The target is a glyoxalase from Actinomycetes.

Target sequence: MDMRLELVPLPSTDVDRSKAFYADRVGFHVDHDVEPGNGMRVVQLTPPGSACSVVIGVGISAPDAPPVQNLHLVVADVEAARTMLVANGVPVSDVSDMGGGVRYAYFSDPDGNSWALQQISLP

Starting binder sequence: GEKRRRKRRFFMQIIVLFLRLLKLMKKIGKAIAGGDYEEIEELAELLDRIERRFYRLKEEAEEEGSERAREMLDYMEKKLKEARRIINRFLQ

The predicted pose of the binder on its target:
Amino acid sequence: MDMRLELVPLPSTDVDRSKAFYADRVGFHVDHDVEPGNGMRVVQLTPPGSACSVVIGVGISAPDAPPVQNLHLVVADVEAARTMLVANGVPVSDVSDMGGGVRYAYFSDPDGNSWALQQISLP
Amino acid sequence: GEKRRRKRRFFMQIIVLFLRLLKLMKKIGKAIAGGDYEEIEELAELLDRIERRFYRLKEEAEEEGSERAREMLDYMEKKLKEARRIINRFLQ
Repeated sequence: MDMRLELVPLPSTDVDRSKAFYADRVGFHVDHDVEPGNGMRVVQLTPPGSACSVVIGVGISAPDAPPVQNLHLVVADVEAARTMLVANGVPVSDVSDMGGGVRYAYFSDPDGNSWALQQISLP
Repeated sequence: GEKRRRKRRFFMQIIVLFLRLLKLMKKIGKAIAGGDYEEIEELAELLDRIERRFYRLKEEAEEEGSERAREMLDYMEKKLKEARRIINRFLQ
């Protein structure tokens, strides 16, 4: 049985701010940004190389939904990814070395949704 | 509670189907630009499946849906009719 994680909704209090954060600073692709009417807005963004997307928008998450914690992005070079994000104005933690070729760095979006950049060395 | 969680889950089903419809419409546009009749026929079959699920959700929205869910379904119906018209015109 094949299973694929397809979509993760993220709470956002300011959709333009969140879209700019993910698209312009982190580098996600904007797949869709549509306004169906009546104040609704749906923005789908996909990390480069990912089959899974995030969705933000007006009316998407419950008004009191808490931030999503500990989403993971696997990157080839966590130091390079960190450097790029910091240059784009994203605060990123120091890189933590967990041993066995696993390294992490952490960041959050403006609404407190949290992410880990994870580098896993090949065998 | 439980009722609010069910309405949220129902609304998310609508959002997922909407995003799939938007993706399909982009593929239809590309296939028409390339003159790919075989791909358009495959996309028409996918549109049939989306339409069937859409009308099922629309019926369910009369009982389970919020006003926002019904409004989204109305917009989706306009998009579905547009997609069907485009495919029919190309294949005729």

All structures and outcomes described here come from computed predictions, not from measurements of binding.

## Mutant 1

The binder receives Phe11→Ile + Leu22→Phe. Phe11 only grazes target Gly59, while Leu22 rests against target strand residues His32 and Val34. Predicted affinity falls sharply, and the starting design remains the running best. The mutant cannot be placed reliably on the target. A phenyl ring may be too bulky at position 22, but either swap could be responsible.

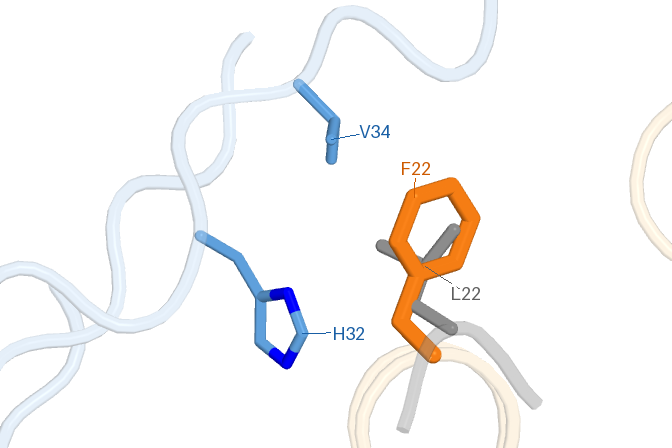
Leu22→Phe beside target His32 and Val34, with the old side chain gray, the new one orange and target residues blue. Throughout, dashed lines are the polar contacts of just the one model drawn; the text counts only contacts that most of the models share.

## Mutant 2

Phe11→Tyr + Phe18→Met + Met72→Tyr alters the binder's first and third helices. Phe11 lies near target Gly59, Phe18 touches target Val34, and Met72 meets target Pro36 and Met40. The combination is predicted to be harmless, but is not kept. Tyr11 finds no lasting contact, Met18 shifts to target Pro36 and Val42, and Tyr72 keeps methionine's partners, while binder Leu19 loses target Leu7. The swapped positions seem to tolerate some reshaping.

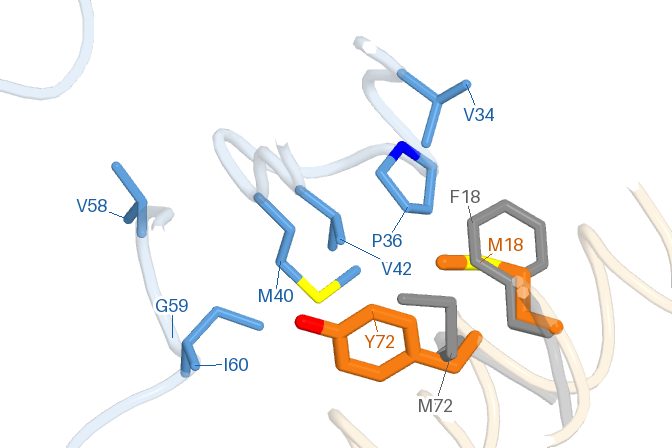
Met72→Tyr and Phe18→Met near target Val34, Pro36, Met40 and Val42.

## Mutant 3

Arg68→His replaces a third-helix residue lying against target loop residues Met40 and Gly59. Predicted affinity is essentially unchanged, and arginine stays. His68 touches only Met40, suggesting that the reach to Gly59 contributes little.

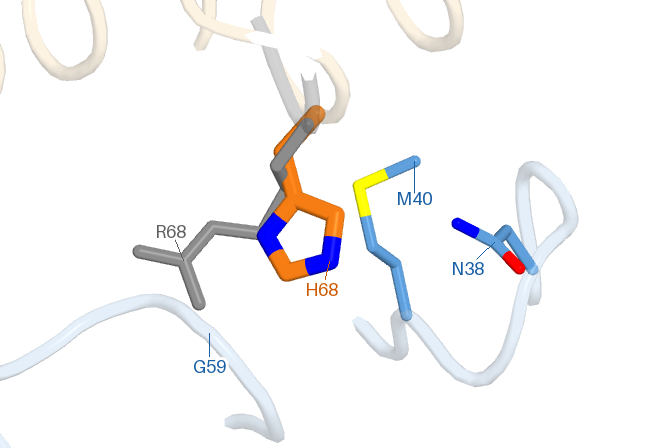
Arg68→His with target Asn38, Met40 and Gly59.

## Mutant 4

Arg68→Gln puts a neutral amide where arginine meets target Met40 and Gly59. This mutant comes out about level in the prediction and is set aside. Gln68 retains the Met40 contact, so a positive charge appears unnecessary here.

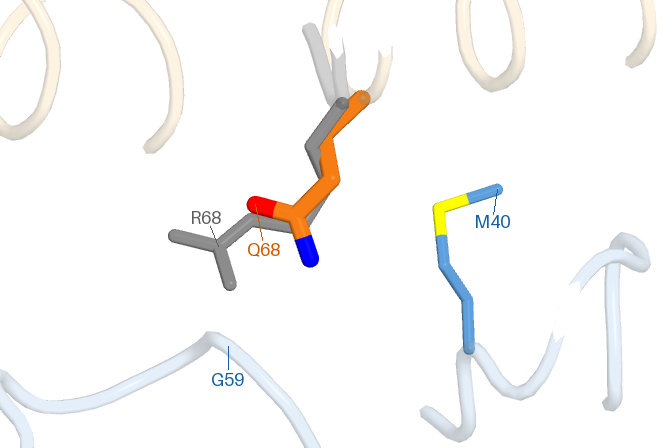
Arg68→Gln beside target Met40 and Gly59.

## Mutant 5

Leu19→Gln changes a first-helix residue seated on target strand residues Leu7 and Gln44. The swap is predicted to diminish binding greatly and is discarded. No dependable bound structure emerges. The likely cost is burying a polar amide where leucine supplies a nonpolar surface.

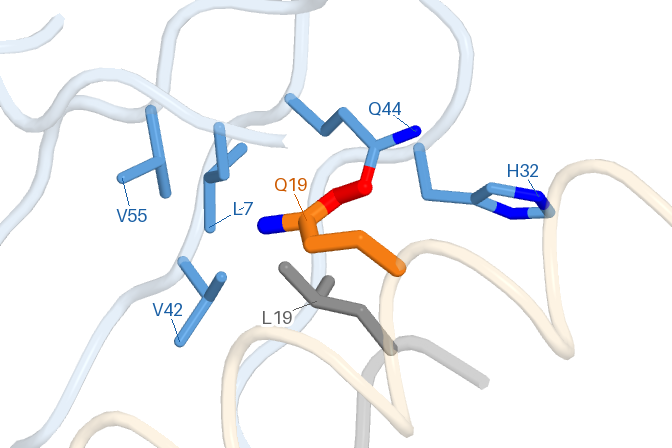
Leu19→Gln among target Leu7, Val42, Gln44 and Val55.

## Mutant 6

In Ile15→Leu + Arg20→Ser, the outgoing isoleucine touches target Val42 and Ile60, and the arginine forms a salt bridge with target Glu6. The pair comes out behind the running best in the prediction. Its placement is uncertain. Serine cannot supply the salt bridge, and leucine branches differently from isoleucine, so either could contribute.

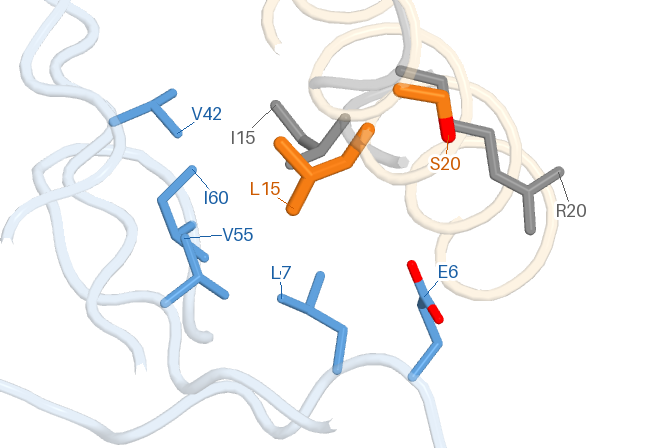
Ile15→Leu and Arg20→Ser with target Glu6, Val42 and Ile60.

## Mutant 7

Phe11→Met + Arg68→Lys + Met72→Leu affects residues facing the target's loops: Phe11 skims Gly59, Arg68 touches Met40 and Gly59, and Met72 covers Pro36 and Met40. Predicted binding holds steady, and the running best stands. All the new side chains touch target Met40, and Leu72 also keeps target Pro36, while binder Ile15 loses target Val42. Similar chemistry at each position may explain the tolerance.

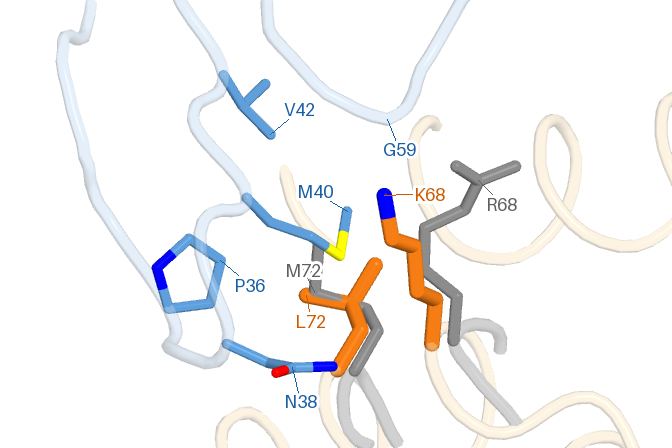
Met72→Leu and Arg68→Lys near target Pro36, Met40 and Gly59.

## Mutant 8

Arg68→Asn shortens the side chain that rests on target Met40 and Gly59. Predicted affinity rises, making this the running best. Asn68 keeps Met40 and hydrogen-bonds to target Asn38. Binder Glu71 gives up its own hydrogen bond to Asn38 and settles against target Gly37 and Met40. Binder Phe11 gains target Ile60, while binder Ile15 loses target Val42. Since glutamine offers the same amide without benefit, asparagine's shorter reach probably suits this loop.

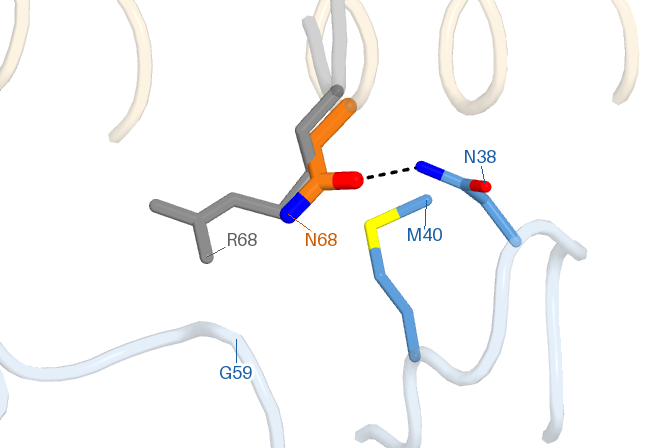
Arg68→Asn with target Asn38, Met40 and Gly59.

## Mutant 9

Asn68→Glu replaces the new asparagine, which bonds to target Asn38 and touches target Met40. The swap is predicted to be harmful, so asparagine stays. Glu68 keeps Met40 but lacks the hydrogen bond, a plausible cause of the decline. Binder Phe11 and Glu71 also lose target Ile60 and Gly37, respectively.

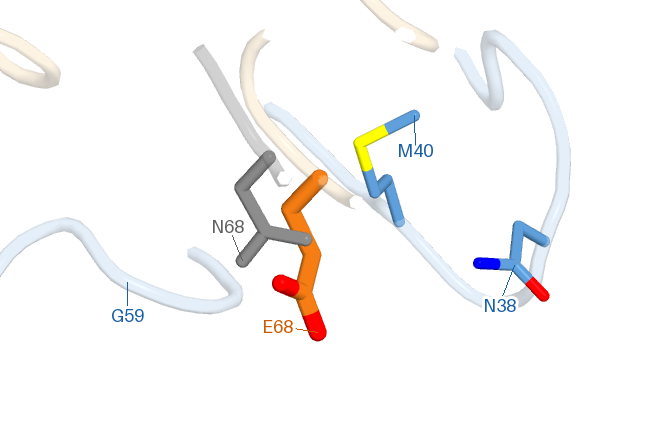
Asn68→Glu with target Asn38, Met40 and Gly59.

## Mutant 10

Phe18→Tyr + Leu19→Met changes neighbors over the target's strands, where Phe18 touches target Val34 and Leu19 touches target Leu7 and Gln44. Predicted affinity falls far below that of the running best. No trustworthy contacts can be read. Flexible methionine may fill leucine's place poorly, or tyrosine's hydroxyl may be hard to accommodate.

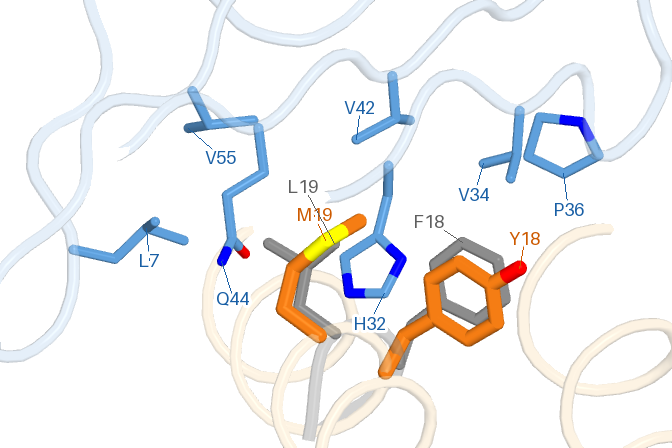
Leu19→Met and Phe18→Tyr near target Leu7, Val34 and Gln44.

## Mutant 11

Met12→Gln + Leu22→Ile replaces the methionine on target Pro9 and the leucine on target His32 and Val34. Together they are predicted to diminish binding, and neither is kept. Gln12 hardly reaches Pro9, and Ile22 retains only His32. Binder Lys26 and Asn68 gain hydrogen bonds to target His32 and the target Gly59 backbone, respectively, but binder Phe11 leaves target Met40. Lost nonpolar packing seems to outweigh the new bonds.

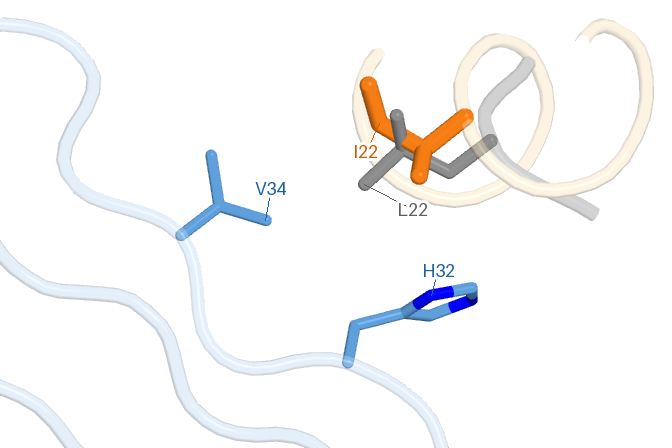
Leu22→Ile beside target His32 and Val34.

## Mutant 12

The swaps are Lys26→Ile + Glu67→Gln + Glu71→Asn. Lys26 hydrogen-bonds to the backbone of target Asp31 and leans on target His32. Both glutamates touch target Asn38, and Glu71 also meets target Gly37 and Met40. In the prediction, the mutant comes out behind the running best. Ile26 and Gln67 merely brush the old partners, and Asn71 keeps only Asn38. Binder Leu19 gains target Val55, while binder Arg8 loses target Ala62. The missing lysine bond and thinner loop contact may both matter.

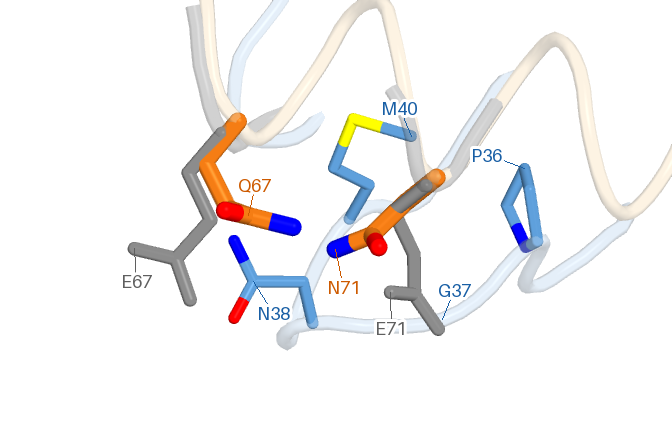
Glu71→Asn and Glu67→Gln along target Gly37, Asn38 and Met40.

## Mutant 13

Arg8→Phe + Phe11→Tyr alters the arginine against target Ala62 and the phenylalanine now against target Met40 and Ile60. The pair is predicted to be very harmful and is dropped. The bound arrangement is unresolved. Tyr11 is tolerated in mutant 2, which casts suspicion on Phe8, although that comparison involves a different background.

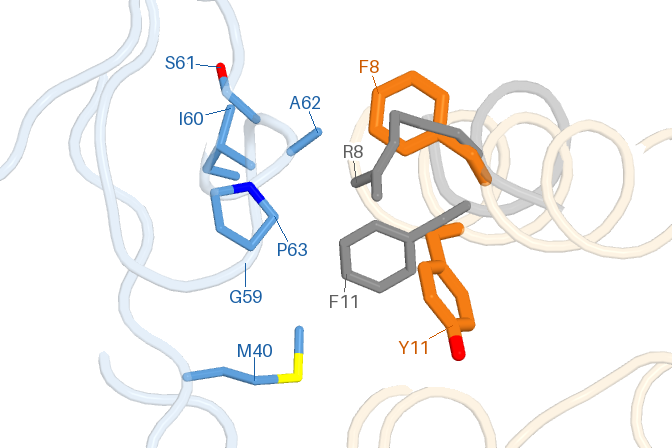
Phe11→Tyr and Arg8→Phe near target Met40, Ile60 and Ala62.

## Mutant 14

Phe18→His + Leu22→Phe changes residues that share target Val34, with Leu22 also touching target His32. Predicted affinity falls steeply, leaving the running best in place. The model offers no convincing complex. As in mutant 1, Phe22 may crowd the strand, but the more polar His18 could also contribute.

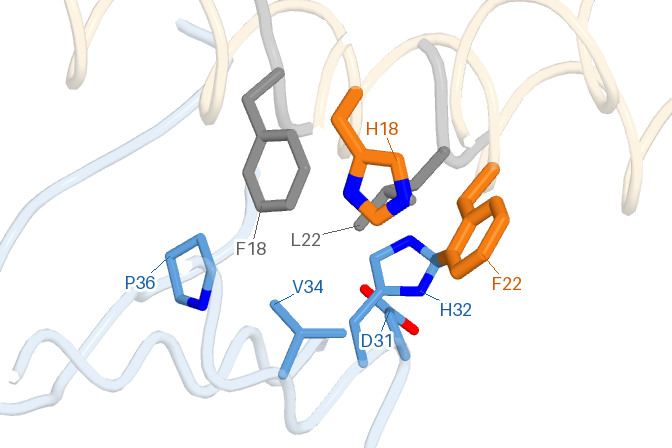
Leu22→Phe and Phe18→His beside target His32 and Val34.

## Mutant 15

Leu19→Asn + Asn68→Val replaces the leucine on target Leu7 and Gln44 and the asparagine that engages target Asn38 and Met40. This mutant comes out far behind in the prediction and is not kept. Its contacts cannot be assigned reliably. A polar residue at 19 and a lost hydrogen bond at 68 are both likely costs, given mutants 5 and 9.

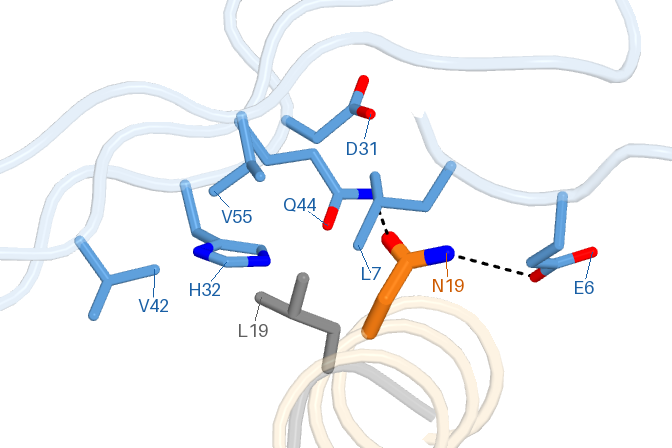
Leu19→Asn among target Leu7, Val42, Gln44 and Val55.

## Mutant 16

Glu71→Thr + Met72→Leu acts on the third helix, where Glu71 touches target Gly37, Asn38 and Met40, and Met72 touches target Pro36 and Met40. The pair is predicted to boost binding and joins Asn68 in the running best. Thr71 keeps glutamate's partners, Leu72 keeps Pro36, and binder Arg8 gains a hydrogen bond to the backbone of target Ile60. Shorter, less flexible side chains may sit more easily against the loop, though neither swap is tested alone.

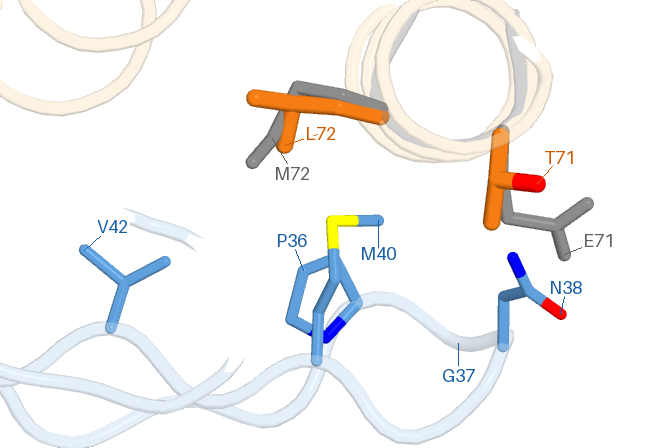
Glu71→Thr and Met72→Leu along target Pro36, Gly37, Asn38 and Met40.

## Mutant 17

Leu19→Phe enlarges the side chain on target Leu7 and Gln44. Predicted affinity falls, and leucine is retained. Phe19 keeps those partners and adds target Val42 and Val55. Binder Val16 gains target Glu6, but binder Leu22 loses target Val34. The ring may displace the helix enough to offset its extra contacts.

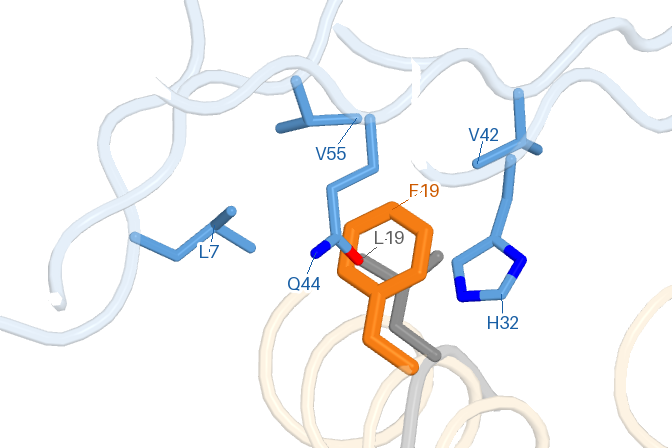
Leu19→Phe among target Leu7, Val42, Gln44 and Val55.

## Mutant 18

In Phe18→Leu + Glu67→Asp + Arg89→Asp, the outgoing Phe18 touches target Val34 and Val42, Glu67 touches target Asn38, and Arg89 has no persistent target contact. The set is predicted to be helpful and becomes the running best. Leu18 only grazes Val42, Asp67 scarcely meets Asn38, and Asp89 has no steady partner. Binder Phe11 gains target Gly59, and binder Leu72 gains target Met40. Smaller side chains may let the helices settle, but the contacts do not clearly explain the gain.

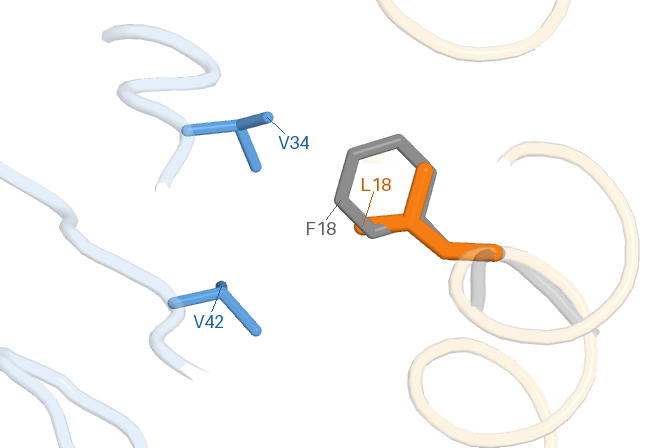
Phe18→Leu beside target Val34 and Val42.

## Final design

Mutant 18 is the overall best, with a confidently modelled interface and predicted binding far better than the starting design's. It carries Phe18→Leu + Glu67→Asp + Arg68→Asn + Glu71→Thr + Met72→Leu + Arg89→Asp.

Final binder sequence: GEKRRRKRRFFMQIIVLLLRLLKLMKKIGKAIAGGDYEEIEELAELLDRIERRFYRLKEEAEEEGSDNARTLLDYMEKKLKEARRIINDFLQ

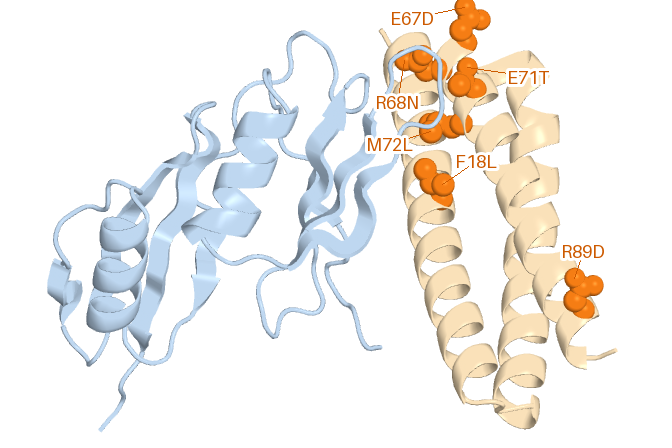
The final complex, with the target pale blue, the binder pale orange and side chains that differ from the start as orange spheres.

## What the predictions favor

Over the target's strands, the predictions favor medium-sized nonpolar side chains on the binder's first helix. The clearest case is Leu19 on target Leu7 and Gln44, followed by Leu22 on target His32 and Val34 and Met12 on target Pro9. Binder Phe11 covers target loop residues Gly59 and Ile60. Basic binder residues surround this patch: Arg4 and Arg20 form salt bridges with target Asp64 and Glu6, while Arg8 and Lys26 hydrogen-bond to the target backbone at Ile60 and Asp31.

Against the target loop from Pro36 to Met40, the predictions favor compact third-helix residues: a short amide at 68 that bonds to target Asn38, and Thr71 together with Leu72. Binder Tyr75 adds aromatic contact with target Val34 and Pro36.

The predictions disfavor an amide or a phenyl ring at binder position 19, and glutamate in place of Asn68. On evidence from combined swaps only, they also discourage reshaping Leu22 or Ile15, making position 12 polar, and removing the basic side chains at 8, 20 and 26.